Client: The target is a UBC core domain-containing protein from Dikarya, possibly a single domain of it: MALSLVLGTLRIECGDNYPDVPPVISFVSKVNLSFVGPNGKVDPMKLPVLANWIPASTLETILVHMRREMAGAHNRKLPQPPEGSVY

The starting minibinder is: DEEAAAPVASVTLRRRDLRTGREETRTIRFYRVDGRLRVILPDGRTVDYPPPSIDSIFSALRDELATLPPGSRSSFELTLSFDPEAFAALDFRR

The two are predicted to dock like this:
Amino acid sequence: MALSLVLGTLRIECGDNYPDVPPVISFVSKVNLSFVGPNGKVDPMKLPVLANWIPASTLETILVHMRREMAGAHNRKLPQPPEGSVY
Amino acid sequence: DEEAAAPVASVTLRRRDLRTGREETRTIRFYRVDGRLRVILPDGRTVDYPPPSIDSIFSALRDELATLPPGSRSSFELTLSFDPEAFAALDFRR
């Protein structure tokens, strides 16, 4: 029930070398966004906070930047998959 | 089938220790109450923040994430859910 209200479900994987390297980020909910690939993985080269990662960066910074990109005019115009779709 | 006031945001953090495979889950719920953001923490404590803004939501989330060991061999899964009606009322940082 609560899952029906999710605007976006993210998986953030912090591997062996985190925070020296950025986390691997994937959407669980299907989305059509400029920085997300066809398998739901966020392309680190297309999101500046990840492309220019520094160890002092936080998960908050990542989330703020993603939300800002999602609200950008280009991404707002993209057709989105049906709510509840998952990869 | 809840009908009480919905939270303005809900964050579920699932952490999996990559060495042991053990998982834990924490949920934080955010409500708008009397012009403030009321945060219900995973242990049931409540904390009120000044305005109900996206910055206050991320500050509360950051404080909760600080209780996790940074750089540990763990996978984190965050699920962010925003109530659509309440989401439109939140103040966003540029």
């Amino acid at each position: 029930m609560a899952l029906s209200l999710v605007l976006g479900t993210l998986r953030i994987e912090c591997g062996d070398n985190y925070p020296d390297v950025p986390p691997v980020i994937s959407f669980v909910s299907k989305v059509n966004l400029s920085f997300v690939g066809p398998n739901g993985k966020v392309d680190p080269m297309k999101l500046p906070v990840l492309a220019n990662w520094i160890p002092a960066s936080t998960l908050e910074t990542i989330l703020v930047h993603m939300r800002r990109e999602m609200a950008g005019a280009h991404n707002r115009k993209l057709p989105q998959p049906p709510e509840g779709s998952v990869y | 089938d809840e009908e009480a006031a919905a939270p303005v945001a809900s964050v579920t953090l699932r952490r999996r220790d990559l060495r042991t495979g053990r998982e834990e889950t924490r949920t934080i719920r955010f409500y708008r109450v009397d012009g403030r953001l009321r945060v219900i923490l995973p242990d049931g404590r409540t904390v009120d923040y000044p305005p109900p803004s996206i910055d206050s939501i991320f500050s509360a989330l950051r404080d909760e994430l600080a209780t996790l060991p940074p750089g540990s061999r763990s996978s984190f899964e965050l699920t962010l859910s925003f109530d659509p009606e309440a989401f439109a009322a939140l103040d966003f940082r540029r």

Consultant: All structures and outcomes here are computed predictions, and none rests on a binding measurement.

Client: The first step is p.Thr79Phe, in the binder's fifth strand. What happens?

Consultant: The prediction is essentially unchanged. Neither version settles into a reliable pose on the target, so the starting design remains the incumbent.

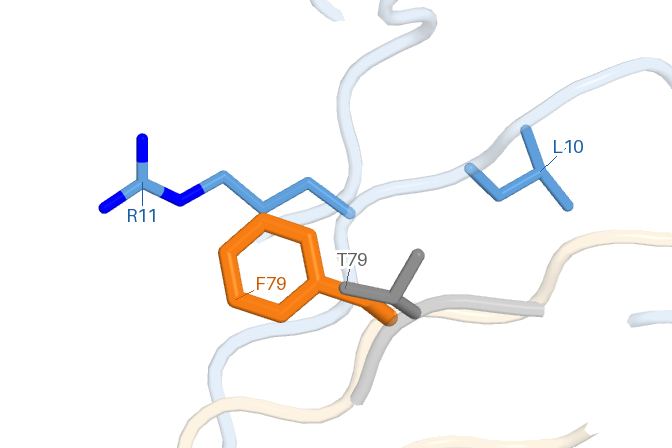
The p.Thr79Phe edit near target Leu10 and Arg11, with the old side chain gray, the new one orange and target residues blue. Dashes in these pictures mark polar contacts in a single prediction; the text goes by what most predictions agree on, which may be fewer bonds.

Client: What about p.Glu77Ala, p.Ser81Asn and p.Phe82Tyr, all in that strand?

Consultant: They come out level in the prediction. Removing a charge and adding polar groups leaves the binder's placement uncertain, and the edits are dropped.

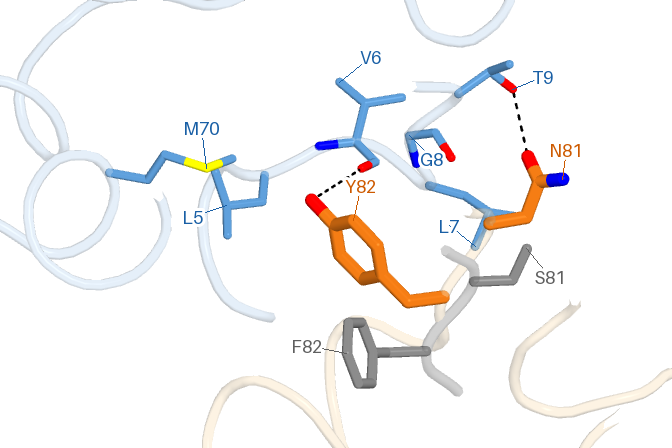
The p.Phe82Tyr and p.Ser81Asn edits with target Leu5 through Thr9 and Met70.

Client: Next are p.Ser74Thr and p.Ser81Val in the strand, with p.Arg94Gln at the binder's tail.

Consultant: Computed binding holds about steady. Beta-branched residues generally suit strands, but no dependable pose emerges, so the incumbent stays.

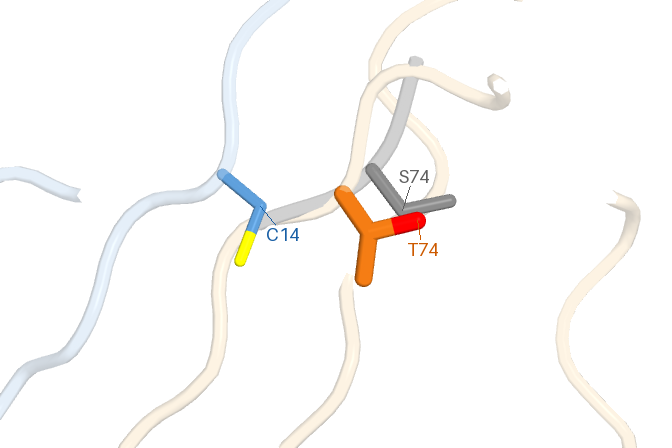
The p.Ser74Thr edit beside target Cys14.

Client: And p.Arg62His in the binder's first helix, with p.Phe92Trp in a loop?

Consultant: The pair performs much like the incumbent in silico and is set aside. There is still no trustworthy interface to interpret.

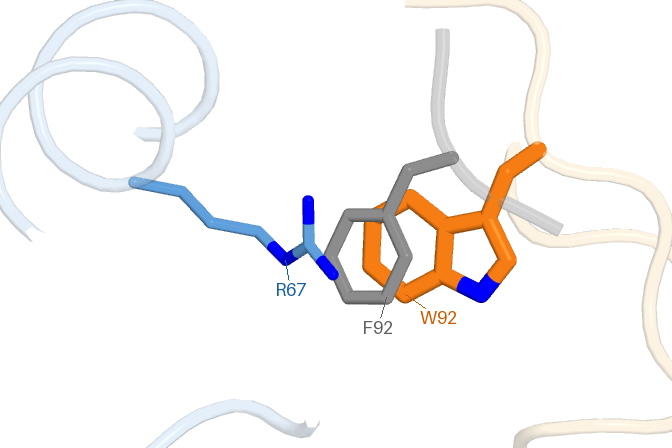
The p.Phe92Trp edit beside target Arg67.

Client: How do p.Ser74Thr, p.Ser81Ile and the loop edit p.Phe87Ile fare?

Consultant: They make no real difference to the prediction. Docking remains unresolved, and none is kept.

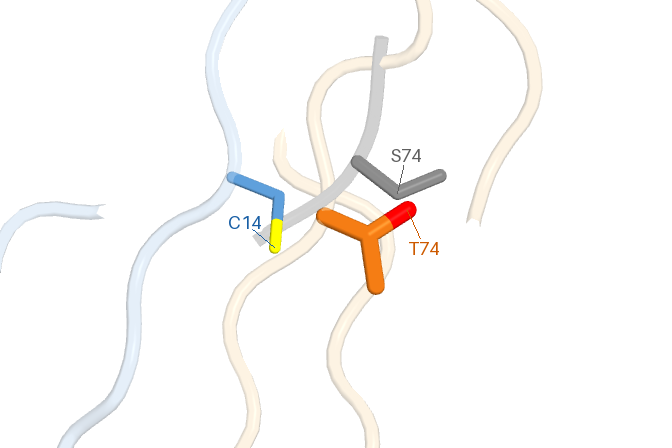
The p.Ser74Thr edit shown with target Cys14.

Client: What does p.Leu80Gln do, in the fifth strand?

Consultant: The modelled interaction stays about the same. A polar amide defines the pose no better than leucine does, so the starting design stands.

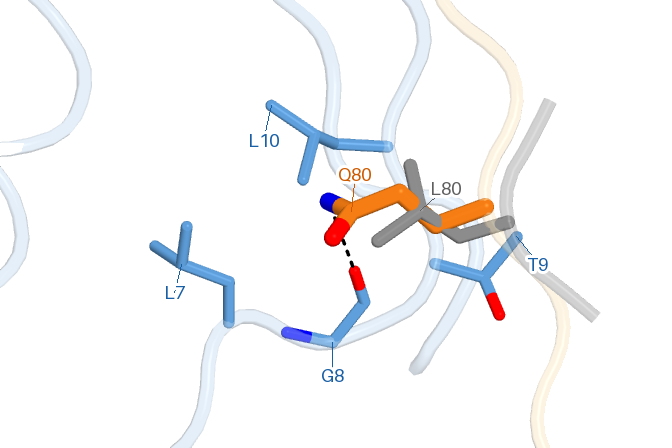
The p.Leu80Gln edit with target Leu7 through Leu10, the old binder overlaid on the new pose.

Client: Then p.Leu80Trp, together with p.Pro84Arg in the loop after that strand?

Consultant: The modelled interaction gets stronger, and this becomes the incumbent. A credible pose appears, with the binder's fifth strand running along a target strand. Binder Trp80 lies against target Leu7, Gly8, Thr9, Leu10 and Phe27, and forms a backbone hydrogen bond with Gly8. Binder Arg84 bonds backbone to backbone with target Ser4, touches Val6 and makes a salt bridge with Glu83.

Glycine has no side chain, which plausibly leaves room for a broad ring, while replacing proline frees a backbone NH. Either edit could contribute.

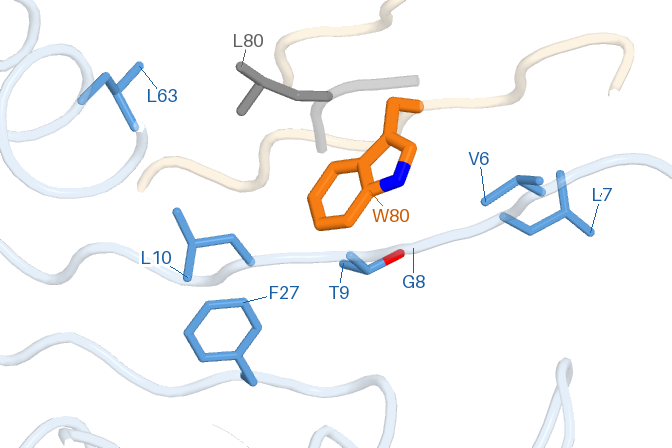
The p.Leu80Trp edit among target Val6 through Leu10, Phe27 and Leu63.

Client: The next step combines p.Asp55Leu in the first helix with p.Phe76Ala and p.Asp83Glu in the strand.

Consultant: Computed binding goes down, and the edits are dropped. The pose becomes unreliable again. In the incumbent, binder Asp55 pairs with target Arg67, binder Phe76 rests on target Cys14 and Leu59, and binder Asp83 touches target Leu3. Losing a salt bridge and most of a hydrophobic side chain could both hurt, but their effects cannot be separated.

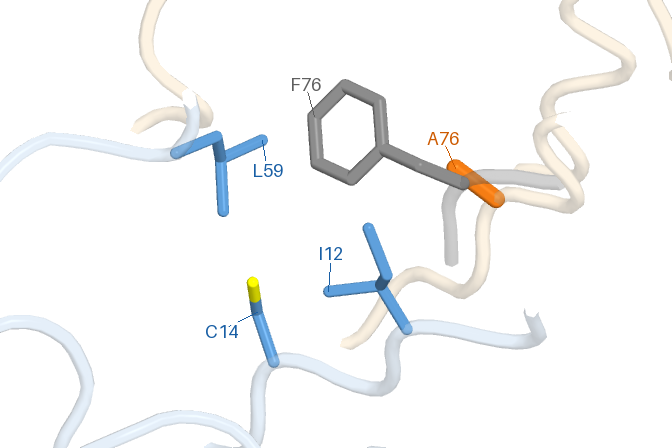
The p.Phe76Ala edit with target Ile12, Cys14 and Leu59.

Client: What follows from p.Leu18Asp in a loop, p.Phe58Leu in the helix and p.Phe82Tyr in the strand?

Consultant: This design comes out behind in the prediction and is not kept. Binder residue 58 trades its contact with target Arg67 for Glu60 and Val64, and the salt bridge from binder Asp55 disappears. Binder Tyr82 only grazes the target, lacking the backbone bond that Phe82 makes to target Val6. Binder residue 18 has little contact either way. Both the helix and the strand appear less well seated.

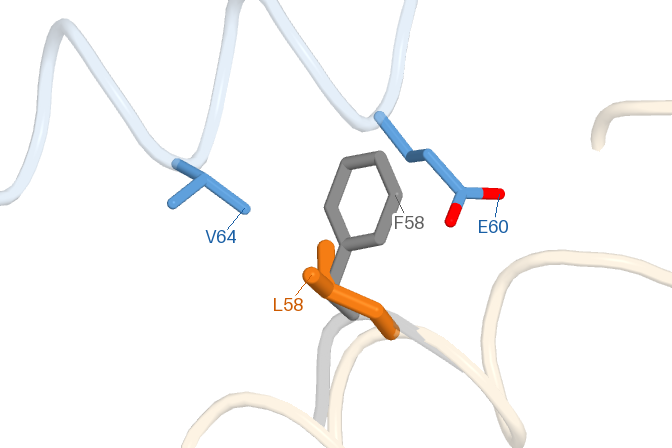
The p.Phe58Leu edit with target Glu60 and Val64, the old binder overlaid on the new pose.

Client: And p.Arg84Lys alone?

Consultant: It ties with the incumbent in silico, so arginine stays. Binder Lys84 touches target Ser4, but loses the backbone bond there, the Val6 contact and the Glu83 salt bridge. That suggests these particular contacts are dispensable.

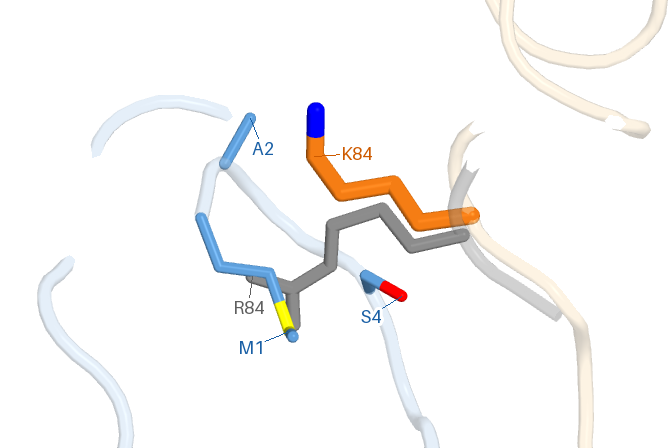
The p.Arg84Lys edit with target Met1, Ala2 and Ser4, the old binder overlaid on the new pose.

Client: What about p.Leu65Gln in the helix, with p.Phe76Met and p.Trp80Asn in the strand?

Consultant: The modelled interaction gets weaker, so the incumbent holds. The pose shifts. Binder Asn80 keeps the backbone bond to target Gly8 but gives up the tryptophan's broad packing, and binder Met76 loses target Cys14 and Leu59. Binder Leu78 and Phe82 also lose contacts. New hydrogen bonds form, from binder Gln65 to target Tyr18 and Leu59 and from Asn80 to target Val6, but they apparently cannot replace the lost nonpolar packing.

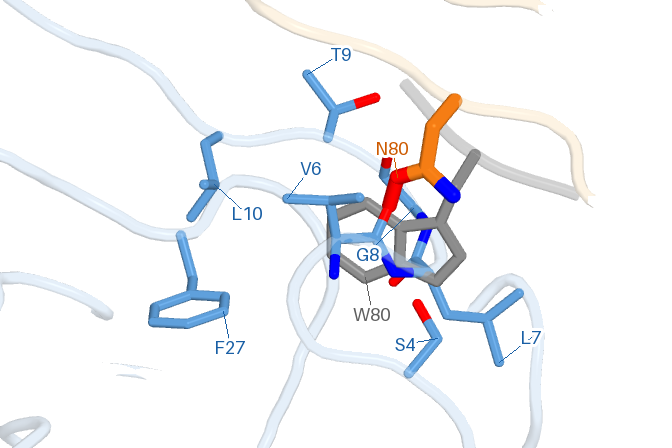
The p.Trp80Asn edit with target Ser4, Val6 through Leu10 and Phe27.

Client: Next come p.Ser75Val and p.Phe76Val in the strand, plus p.Arg94Gln.

Consultant: Computed binding goes up, and all three edits carry forward. Binder Val75 packs against target Arg11 and Glu13, which serine only brushes. Binder Val76 gives up target Cys14 but retains Leu59 and the backbone bond to Ile12, so an aromatic ring is not required there. Binder Asp83 gains a hydrogen bond to target Ser4, while residue 94 has no lasting contact. Valine's preference for strands may help, though neither valine is tested alone.

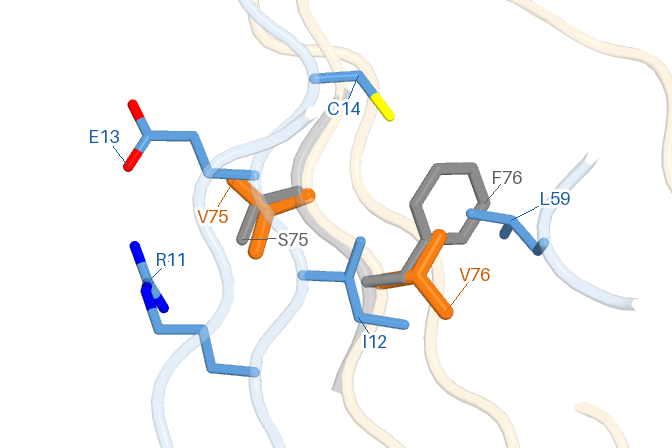
The p.Phe76Val and p.Ser75Val edits with target Arg11 through Cys14 and Leu59.

Client: How does p.Leu65Tyr fare in the helix?

Consultant: It underperforms in silico, and leucine stays. Binder Leu65 sits against target Glu60 and Leu63, whereas tyrosine merely skims Leu59. Binder Val76 also loses target Leu59, although binder Ser81 picks up target Leu7. The large, rigid ring probably fits poorly against the target helix.

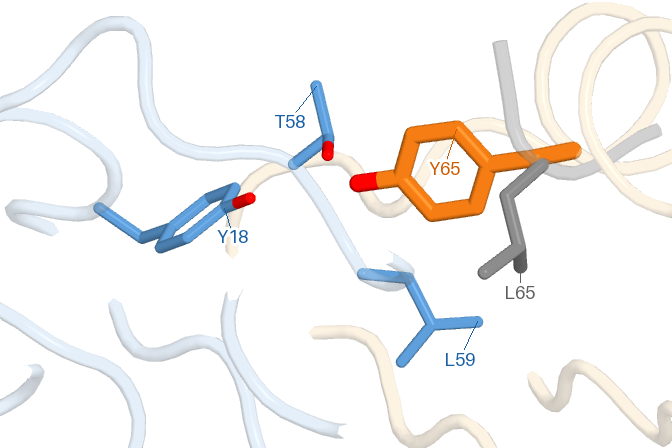
The p.Leu65Tyr edit with target Tyr18, Thr58 and Leu59, the old binder overlaid on the new pose.

Client: And p.Leu78Ile, in the middle of the strand?

Consultant: That comes out ahead in the prediction and becomes the incumbent. Both residues bond to the backbone of target Leu10 and pack against Leu63. Elsewhere, the backbone of binder Ala66 gains a hydrogen bond to target Glu60, while binder Asp83 loses its bond to target Ser4. The contacts don't clearly explain the gain, though beta branching may steady the strand.

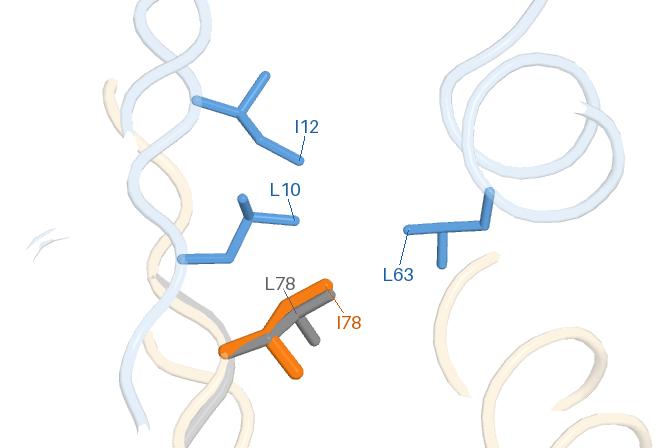
The p.Leu78Ile edit with target Leu10, Ile12 and Leu63.

Client: What do p.Val75Ala and p.Glu77Asp do in the same strand?

Consultant: Predicted binding goes down, and both are discarded. Binder Ala75 loses valine's packing on target Arg11. Binder Asp77 keeps the salt bridge to Arg11 and also touches target Thr9, but binder Leu65 and Ala66 lose target Glu60. Both new residues are shorter and less suited to strands, so preserving the charge pair seems insufficient.

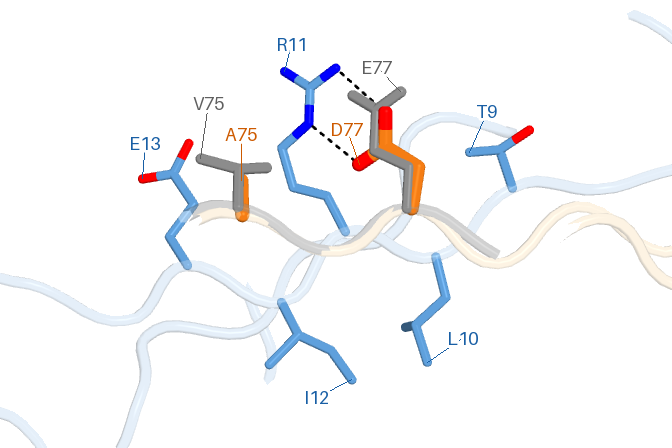
The p.Glu77Asp and p.Val75Ala edits with target Thr9 through Glu13.

Client: Then p.Phe58Ala in the helix, p.Ser74Asp in the strand and p.Arg84Gln in the loop?

Consultant: The modelled interaction gets much weaker, and the incumbent stays. Binder Phe58 covers target Leu63, Val64 and Arg67, while alanine hardly reaches Arg67. Binder Asp74 keeps the backbone bond to target Cys14, and binder Gln84 keeps target Val6 but loses the Glu83 salt bridge. Since Lys84 loses that bridge harmlessly, the missing ring is a likelier cause, although the charge changes may contribute.

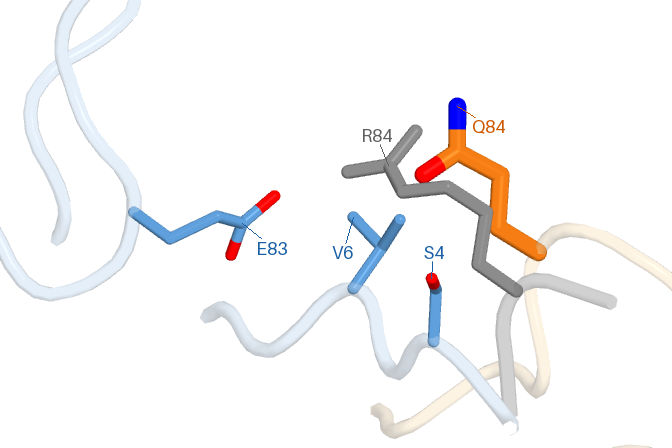
The p.Arg84Gln edit with target Ser4, Val6 and Glu83.

Client: What about p.Gly71Ser, in the loop before the strand?

Consultant: Computed binding scarcely moves, so it is not adopted. Either residue only brushes target Cys14 and Tyr18. The bond from binder Ala66 to target Glu60 disappears without evident cost.

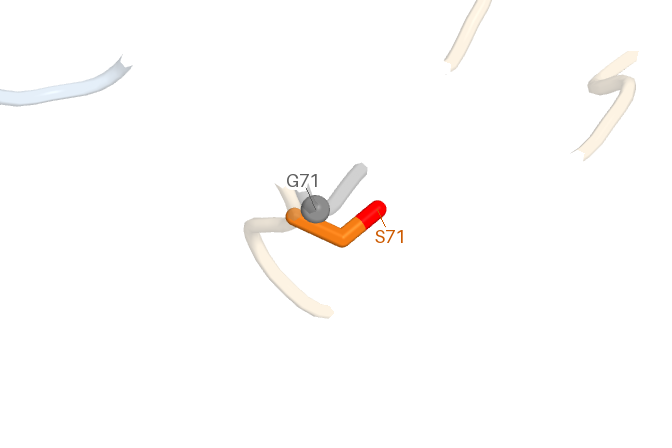
The p.Gly71Ser edit, with no target residue close enough to be drawn.

Client: And p.Gly71Ser combined with the strand edits p.Ser74Val and p.Phe82Leu?

Consultant: Together they outperform the incumbent in silico, and all are kept. Binder Val74 adds packing on target Cys14 to the existing backbone bond. Binder Leu82 preserves both the packing and the backbone bond with target Val6, while the Ala66 bond is again lost. Ser71 is neutral alone, so the gain probably involves Val74, Leu82 or both.

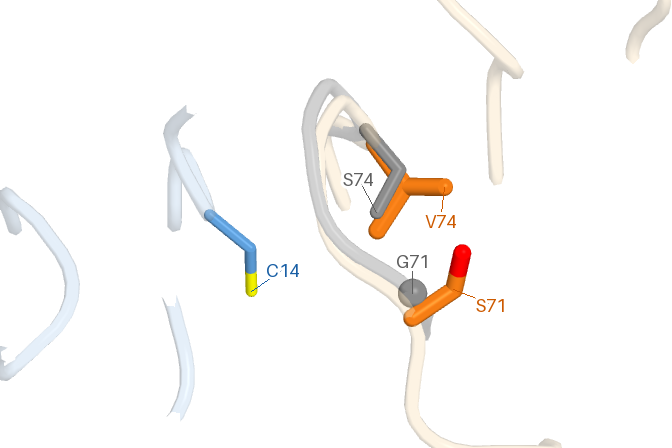
The p.Ser74Val and p.Gly71Ser edits with target Cys14.

Client: Which design is best overall?

Consultant: That one, which comes out far ahead of the start in the prediction and has a confidently modelled interface: DEEAAAPVASVTLRRRDLRTGREETRTIRFYRVDGRLRVILPDGRTVDYPPPSIDSIFSALRDELATLPPSSRVVVEITWSLDREAFAALDFRQ

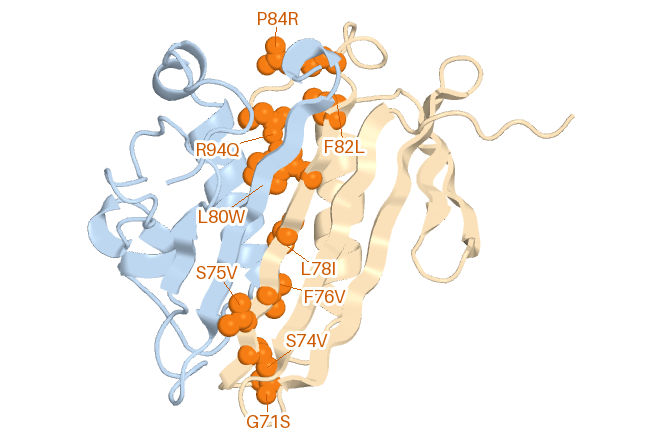
The final complex, with the target pale blue, the binder pale orange and side chains that differ from the start as orange spheres.

Client: So what does this target want from a binder?

Consultant: The predictions favor a strand that pairs with the target's own, with binder residues 74, 76, 78, 80 and 82 bonding to the backbones of target Cys14, Ile12, Leu10, Gly8 and Val6. They favor beta-branched hydrophobic residues at binder positions 74, 75, 76 and 78, tryptophan at 80 over target Gly8 and Phe27, and leucine at 82.

Beside that strand, the binder's helix covers the target's, with Phe58 against target Leu63, Val64 and Arg67, and Leu65 against target Leu59, Glu60 and Leu63. Salt bridges join binder Asp55, Arg73, Glu77 and Arg84 to target Arg67, Asp16, Arg11 and Glu83, respectively, though the last looks optional.

The clearest thing to avoid is tyrosine at binder position 65. The predictions also disfavor shrinking Phe58, alanine at 75 or 76, and polar replacements at 65 or 80, although that evidence comes from combined edits.